Interviewer: The target is UPF0738 protein BpOF4_01860: MKKLNVLEITKNSEGYAAACEHTFTQDEIKGIKAGERMLVDSDGLALIYIIEDDEQFYYVSFGQNTWPMLDEAYKTETPLILEFDSNHTLELVQLHAELDFLLENIEGNSNYGEELETAVCEVFKKTV

The starting nanobody, numbered sequentially along its chain, is: EVQLVESGGGLVQAGGSLRLSCVASGITLEGEIIAWYRQPPGNERDWVATIFNRAKDYADSVKGRFTVSRDNAKNTLYLQMNSLEPEDTATYYCWDERRQIWGQGTLVTVSS

Designer: All structures and effects of edits here are inferred from computer predictions, not measured.

Interviewer: What happens on changing the binder's isoleucine 33 to valine, in CDR1?

Designer: The variant scores above the starting design and becomes the baseline. Valine, one carbon smaller, keeps the hydrophobic contacts with target Leu39 and Ile50 but no longer lies against Arg37. The smaller side chain may simply fit more comfortably.

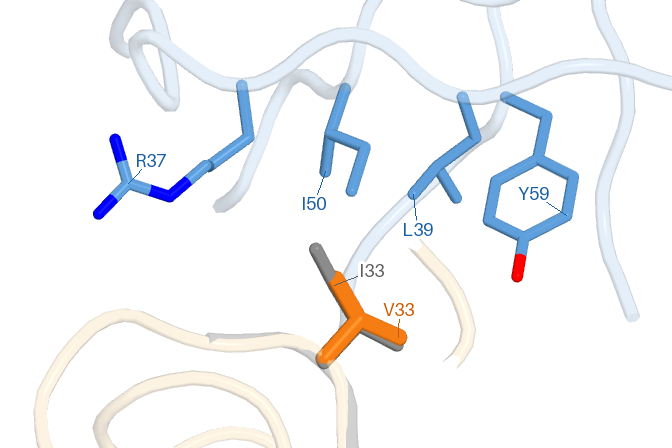
Isoleucine 33 to valine beside target Arg37, Leu39 and Ile50, with the old side chain gray, the new one orange and the target residues blue. Here and below, any dashes link polar atoms that lie close in one sampled model; the text goes by what most predictions agree on, which may be fewer bonds.

Interviewer: What about returning valine 33 to isoleucine, along with phenylalanine 52 to glycine in CDR2?

Designer: The modelled interaction gets much weaker. The binder's Phe52 ring rests against target Gly35, Arg37, Ile50, Glu52 and Phe57, whereas glycine only grazes Phe57. Neighbouring hydrogen bonds to target Arg37 and Glu52 also disappear. Losing the ring is the likely cause, though the edits aren't separated.

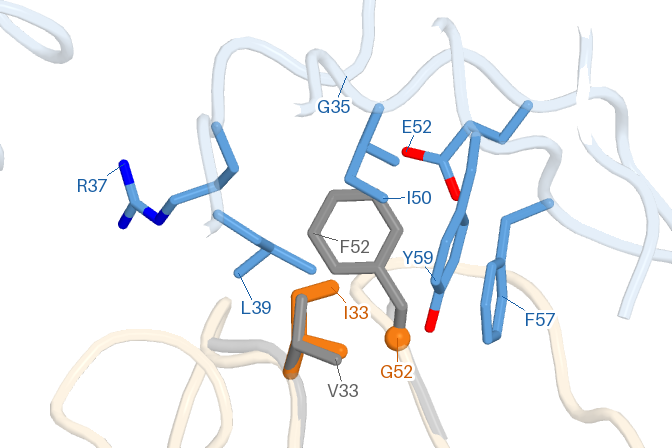
Phenylalanine 52 to glycine and valine 33 to isoleucine, near target Leu39, Ile50 and Phe57.

Interviewer: And aspartate 57 to glutamate in CDR2, with glutamine 100 to asparagine in CDR3?

Designer: That pair scores far below the baseline. Either acid touches target Phe57. The binder's Gln100, however, lies against target Asn111 and Tyr112, with a backbone hydrogen bond to Asn111, and asparagine retains only the Tyr112 contact.

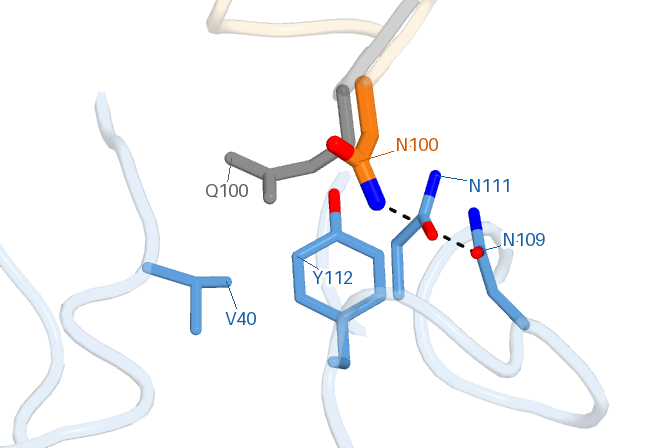
Glutamine 100 to asparagine, near target Asn111 and Tyr112.

Interviewer: How does glutamine 100 to asparagine fare alone?

Designer: It is predicted to be very damaging by itself. Asparagine hydrogen-bonds to the backbone of target Asn111 but stops nestling against that residue, and binder Arg98 loses its backbone bond to target Tyr112. The amide chemistry is unchanged, which suggests that reach matters here.

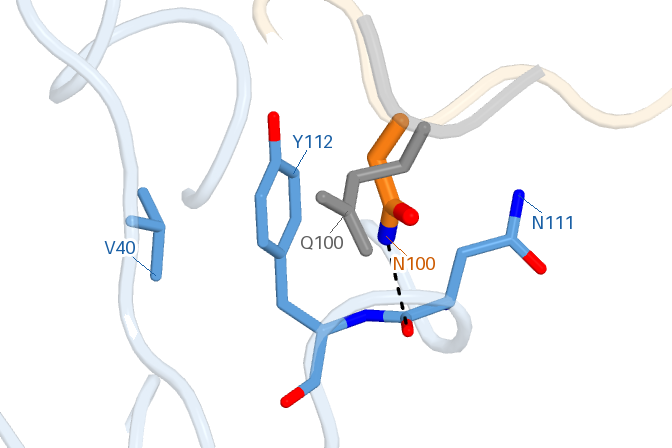
Glutamine 100 to asparagine, with target Val40, Asn111 and Tyr112.

Interviewer: What does phenylalanine 52 to tyrosine do?

Designer: The modelled interaction gets weaker. Tyrosine adds a hydrogen bond to the backbone of target Gly35 but gives up contact with Arg37, while binder Gln100 loses its bond to target Asn111. Accommodating the hydroxyl may shift the fit enough to outweigh the new bond.

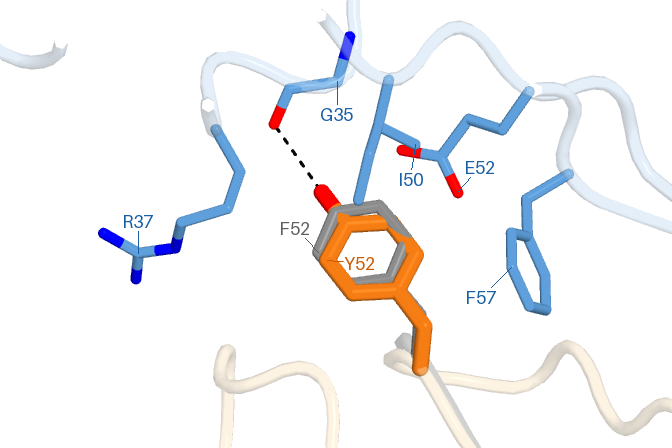
Phenylalanine 52 to tyrosine, among target Gly35, Arg37, Ile50 and Phe57.

Interviewer: Take asparagine 53 to histidine and alanine 55 to glycine, both in CDR2.

Designer: Together they are predicted to be advantageous, and both enter the baseline. Histidine preserves asparagine's hydrogen bond and close contact with target Glu52. Glycine only brushes target Gln56 and Phe57, where alanine sits snugly. These contacts don't explain the gain.

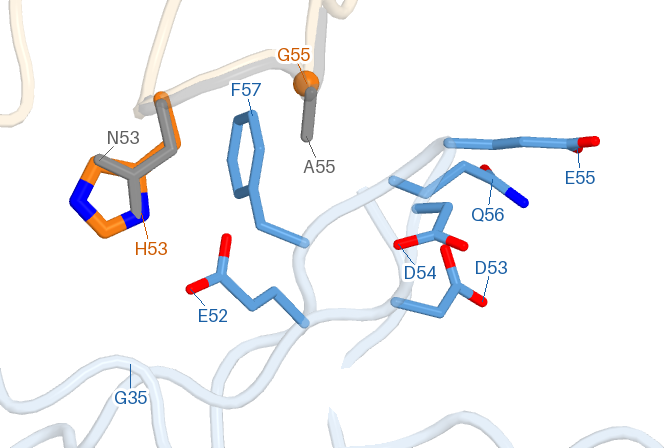
Asparagine 53 to histidine and alanine 55 to glycine, near target Glu52, Gln56 and Phe57.

Interviewer: What about glutamate 32 to histidine in CDR1, plus glutamate 97 to alanine in CDR3?

Designer: The variant scores far below the baseline. Position 32 loses its salt bridge with target Arg37. Alanine still touches target Leu39 but cannot supply glutamate's hydrogen bond to Tyr59, and binder Arg98 comes away from Leu39. Either edit, or both, could be responsible.

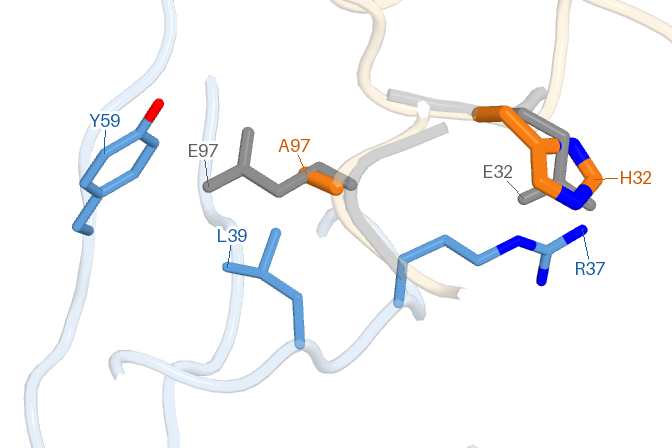
Glutamate 32 to histidine and glutamate 97 to alanine, with target Arg37, Leu39 and Tyr59.

Interviewer: And phenylalanine 52 to asparagine?

Designer: That is predicted to be severely damaging. Asparagine bonds to the backbone of target Gly35 and touches Phe57, but leaves Arg37 and Ile50. Binder Glu32 also loses its salt bridge, and His53 its hold on target Glu52. A small polar group seems a poor substitute for the broad ring.

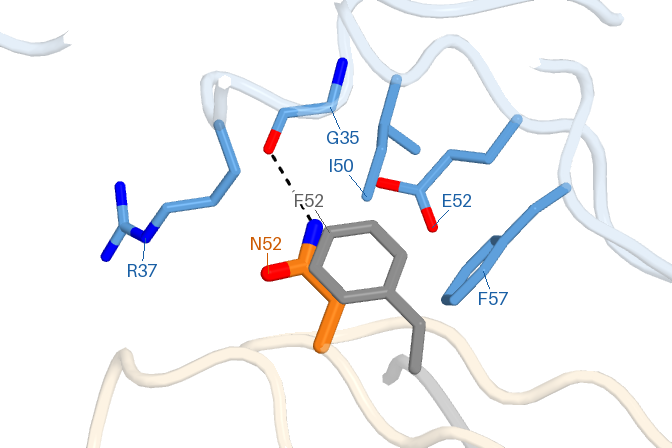
Phenylalanine 52 to asparagine, near target Gly35, Ile50 and Phe57.

Interviewer: How about glycine 31 to threonine in CDR1, with glutamine 100 to lysine?

Designer: The modelled interaction gets stronger, so both edits carry forward. Threonine keeps the backbone hydrogen bond to target Arg37 and adds another through its side chain. Lysine maintains the contacts with target Asn111 and Tyr112 while reaching Val40 and bonding to its backbone. Either gain could help, and the improvement comes despite binder Glu97 losing its bond to target Tyr59.

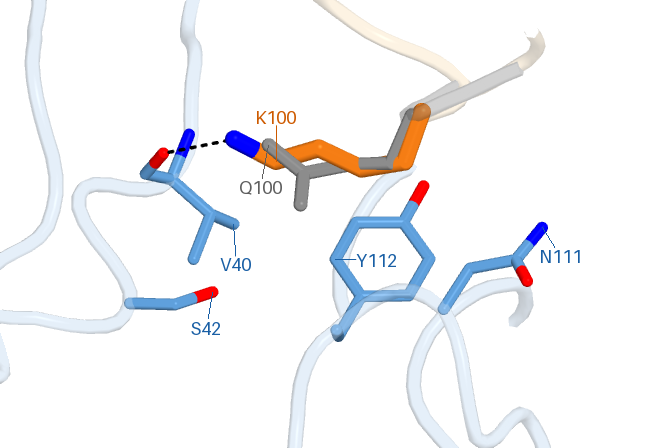
Glutamine 100 to lysine, beside target Val40, Asn111 and Tyr112.

Interviewer: What comes of glycine 55 to lysine?

Designer: It is predicted to be tolerated, with no real gain, so glycine stays. Lysine forms a salt bridge with target Glu52, bonds to the Asp53 backbone and lies along Asp54 through Phe57. Perhaps the cost of immobilising a flexible, well-hydrated side chain cancels those new contacts.

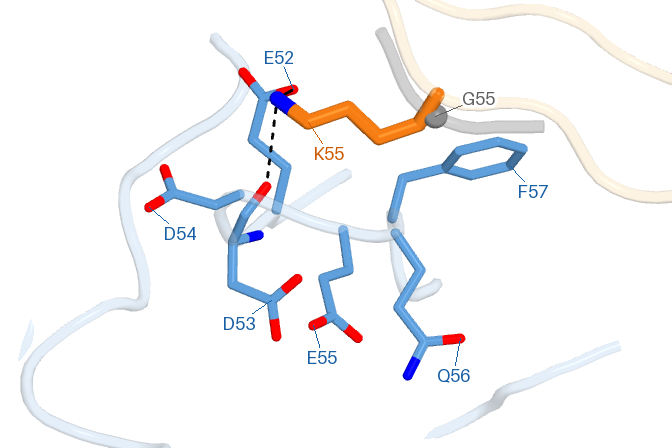
Glycine 55 to lysine, alongside target Glu52 through Phe57.

Interviewer: In CDR3, what about arginine 98 to alanine with arginine 99 to glycine?

Designer: This scores far below the baseline. Binder Arg98 loses its salt bridge to target Glu98 and its contacts with Arg37, Leu39 and Phe101. Position 99 also leaves target Phe101, and binder Thr31 loses both bonds to Arg37. Arginine offers a long nonpolar stem as well as a charge, and both features probably count here.

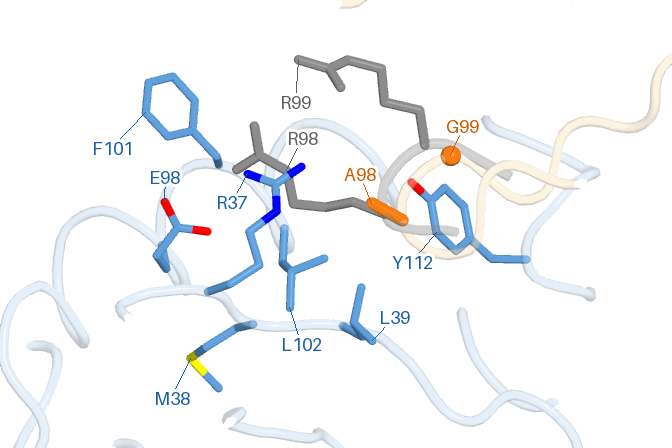
Arginine 98 to alanine and arginine 99 to glycine, near target Leu39, Glu98 and Phe101.

Interviewer: And threonine 31 to serine, with glutamate 32 to lysine?

Designer: The pair is predicted to be highly damaging. No reliable arrangement of the complex emerges, so the new contacts are unknown. Both replaced residues engage target Arg37, and putting a positive lysine beside it plausibly causes repulsion.

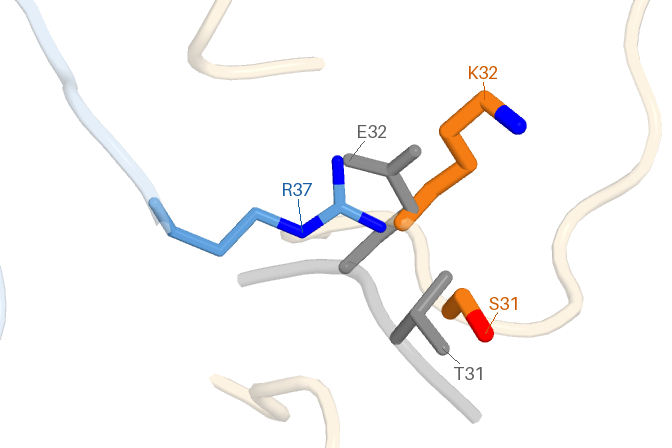
Threonine 31 to serine and glutamate 32 to lysine, with target Arg37.

Interviewer: Suppose phenylalanine 52 to tyrosine comes with arginine 99 to serine.

Designer: The modelled interaction becomes much weaker. Tyrosine bonds to the backbone of target Gly35 and retains Arg37, Ile50 and Phe57, while serine scarcely reaches target Phe101. Tyrosine alone scores below an earlier baseline, so serine may add to the cost but can't take all the blame.

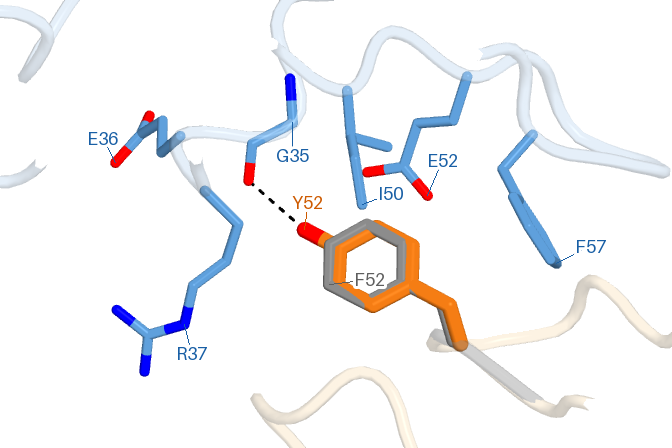
Phenylalanine 52 to tyrosine, beside target Gly35, Arg37, Ile50 and Phe57.

Interviewer: What about glycine 55 to asparagine and lysine 100 to tyrosine?

Designer: The variant scores about level with the baseline, and neither edit is kept. Asparagine adds hydrogen bonds to target Glu52 and the backbones of Asp53 and Gln56. Tyrosine covers target Val40, Asn111 and Tyr112 as lysine does, and also bonds to Ser42. This suggests position 100 can do without a positive charge.

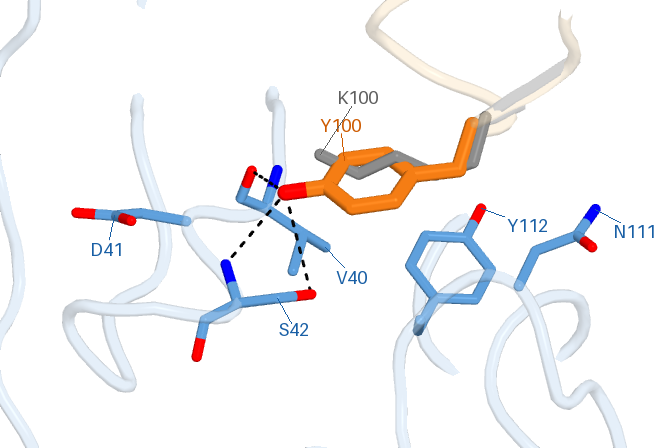
Lysine 100 to tyrosine, near target Val40, Ser42, Asn111 and Tyr112.

Interviewer: And glutamate 32 to glutamine, with lysine 100 to asparagine?

Designer: That combination scores far below the baseline. The salt bridge to target Arg37 dwindles to a glancing contact, while asparagine loses target Val40 and Asn111, keeping only Tyr112. Its short reach is again a suspect, though this pair alone can't settle that.

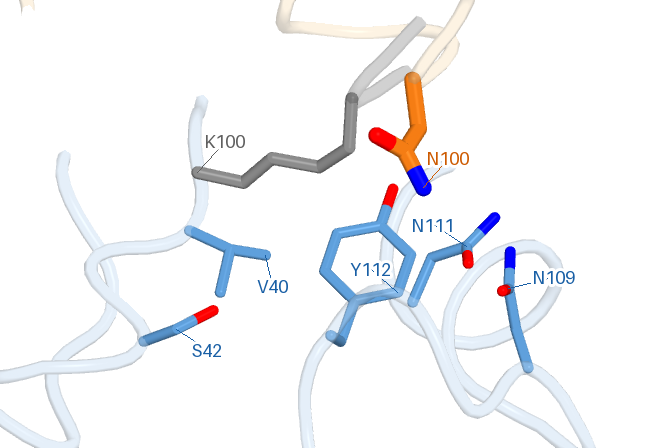
Lysine 100 to asparagine, with target Val40, Asn111 and Tyr112.

Interviewer: How do threonine 50 to histidine and phenylalanine 52 to serine fare in CDR2?

Designer: They are predicted to be very damaging, and the binder can't be placed with confidence. Both original residues lean on target Phe57. Serine removes the aromatic surface and histidine might crowd the site, but that is conjecture.

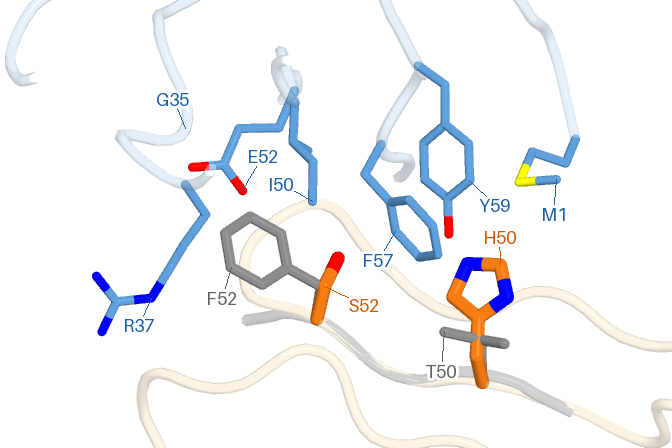
Threonine 50 to histidine and phenylalanine 52 to serine, overlaid on the baseline's pose near target Ile50 and Phe57.

Interviewer: What does glutamate 32 to glutamine do alone?

Designer: It is predicted to be tolerated, and the baseline keeps glutamate. Glutamine hardly meets target Arg37, so the salt bridge appears dispensable. That points to asparagine 100 as the main problem when those two edits are combined.

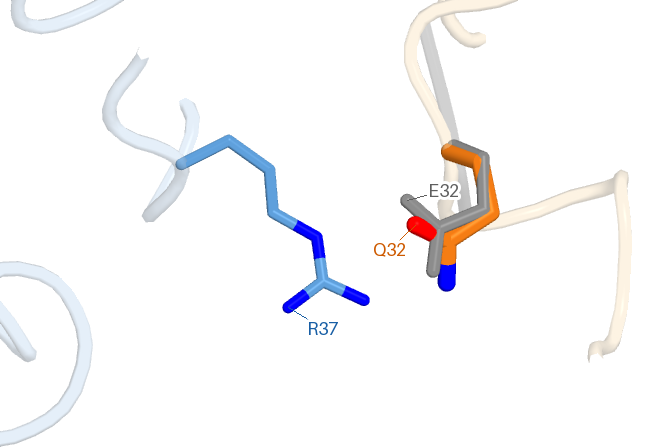
Glutamate 32 to glutamine, beside target Arg37.

Interviewer: And phenylalanine 52 to valine?

Designer: The modelled interaction gets weaker. Valine keeps target Phe57 but loses Gly35, Arg37 and Ile50. Binder His53 lets go of target Glu52, although the backbones of binder Arg54 and Gly55 bond to it instead. Being hydrophobic seems insufficient without the ring's breadth.

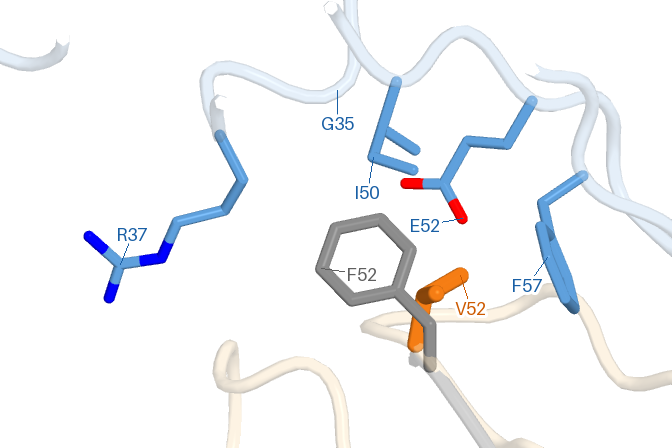
Phenylalanine 52 to valine, among target Gly35, Arg37, Ile50 and Phe57.

Interviewer: What about arginine 54 to tyrosine with aspartate 57 to glutamate, in CDR2?

Designer: The variant scores far below the baseline. Either residue at 54 only skims target Asp54 and Glu55. At 57, contact and a hydrogen bond with target Met1 give way to a bond to the Lys2 backbone. These modest shifts don't explain so large a drop.

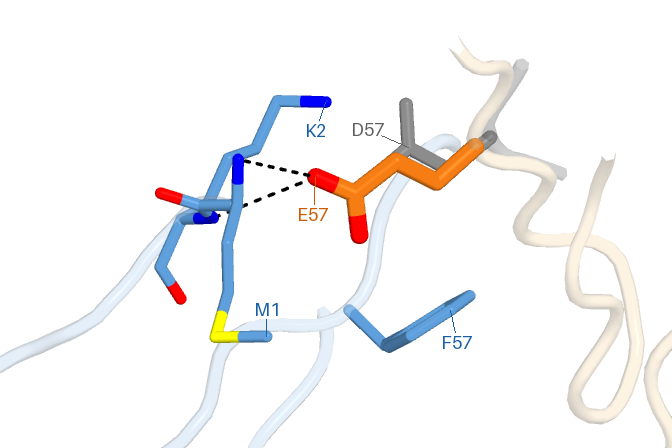
Aspartate 57 to glutamate, near target Met1, Lys2 and Phe57.

Interviewer: Which design comes out best overall?

Designer: It combines glycine 31 to threonine, isoleucine 33 to valine, asparagine 53 to histidine, alanine 55 to glycine and glutamine 100 to lysine. It scores far above the start, with a confidently predicted interface. Its sequence is: EVQLVESGGGLVQAGGSLRLSCVASGITLETEVIAWYRQPPGNERDWVATIFHRGKDYADSVKGRFTVSRDNAKNTLYLQMNSLEPEDTATYYCWDERRKIWGQGTLVTVSS

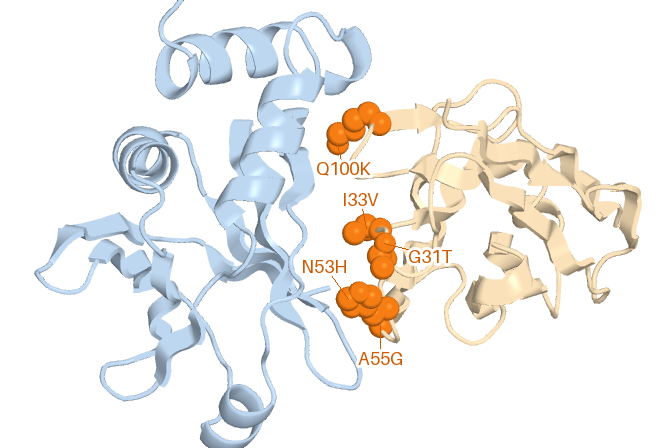
The final complex, with the target pale blue, the binder pale orange and side chains that differ from the start as orange spheres.

Interviewer: So what does this target want from a binder?

Designer: The predictions favor phenylalanine at binder position 52, spanning target Gly35, Arg37, Ile50 and Phe57. At 100 they favor a side chain long enough to reach target Val40 as well as Asn111 and Tyr112, such as lysine or apparently tyrosine. Valine suits position 33, against target Leu39.

On evidence from paired edits only, they also favor binder Thr31 bonding to target Arg37, binder His53 against target Glu52, and binder Arg98 and Arg99 over target Phe101, with Arg98 reaching target Glu98. Position 32 accepts glutamate or glutamine, and extra polar contacts at 55 bring no predicted gain.

The clearest things to avoid are smaller residues or tyrosine at 52, and asparagine at 100. Lysine at 32 and shortening the CDR3 arginines also look risky.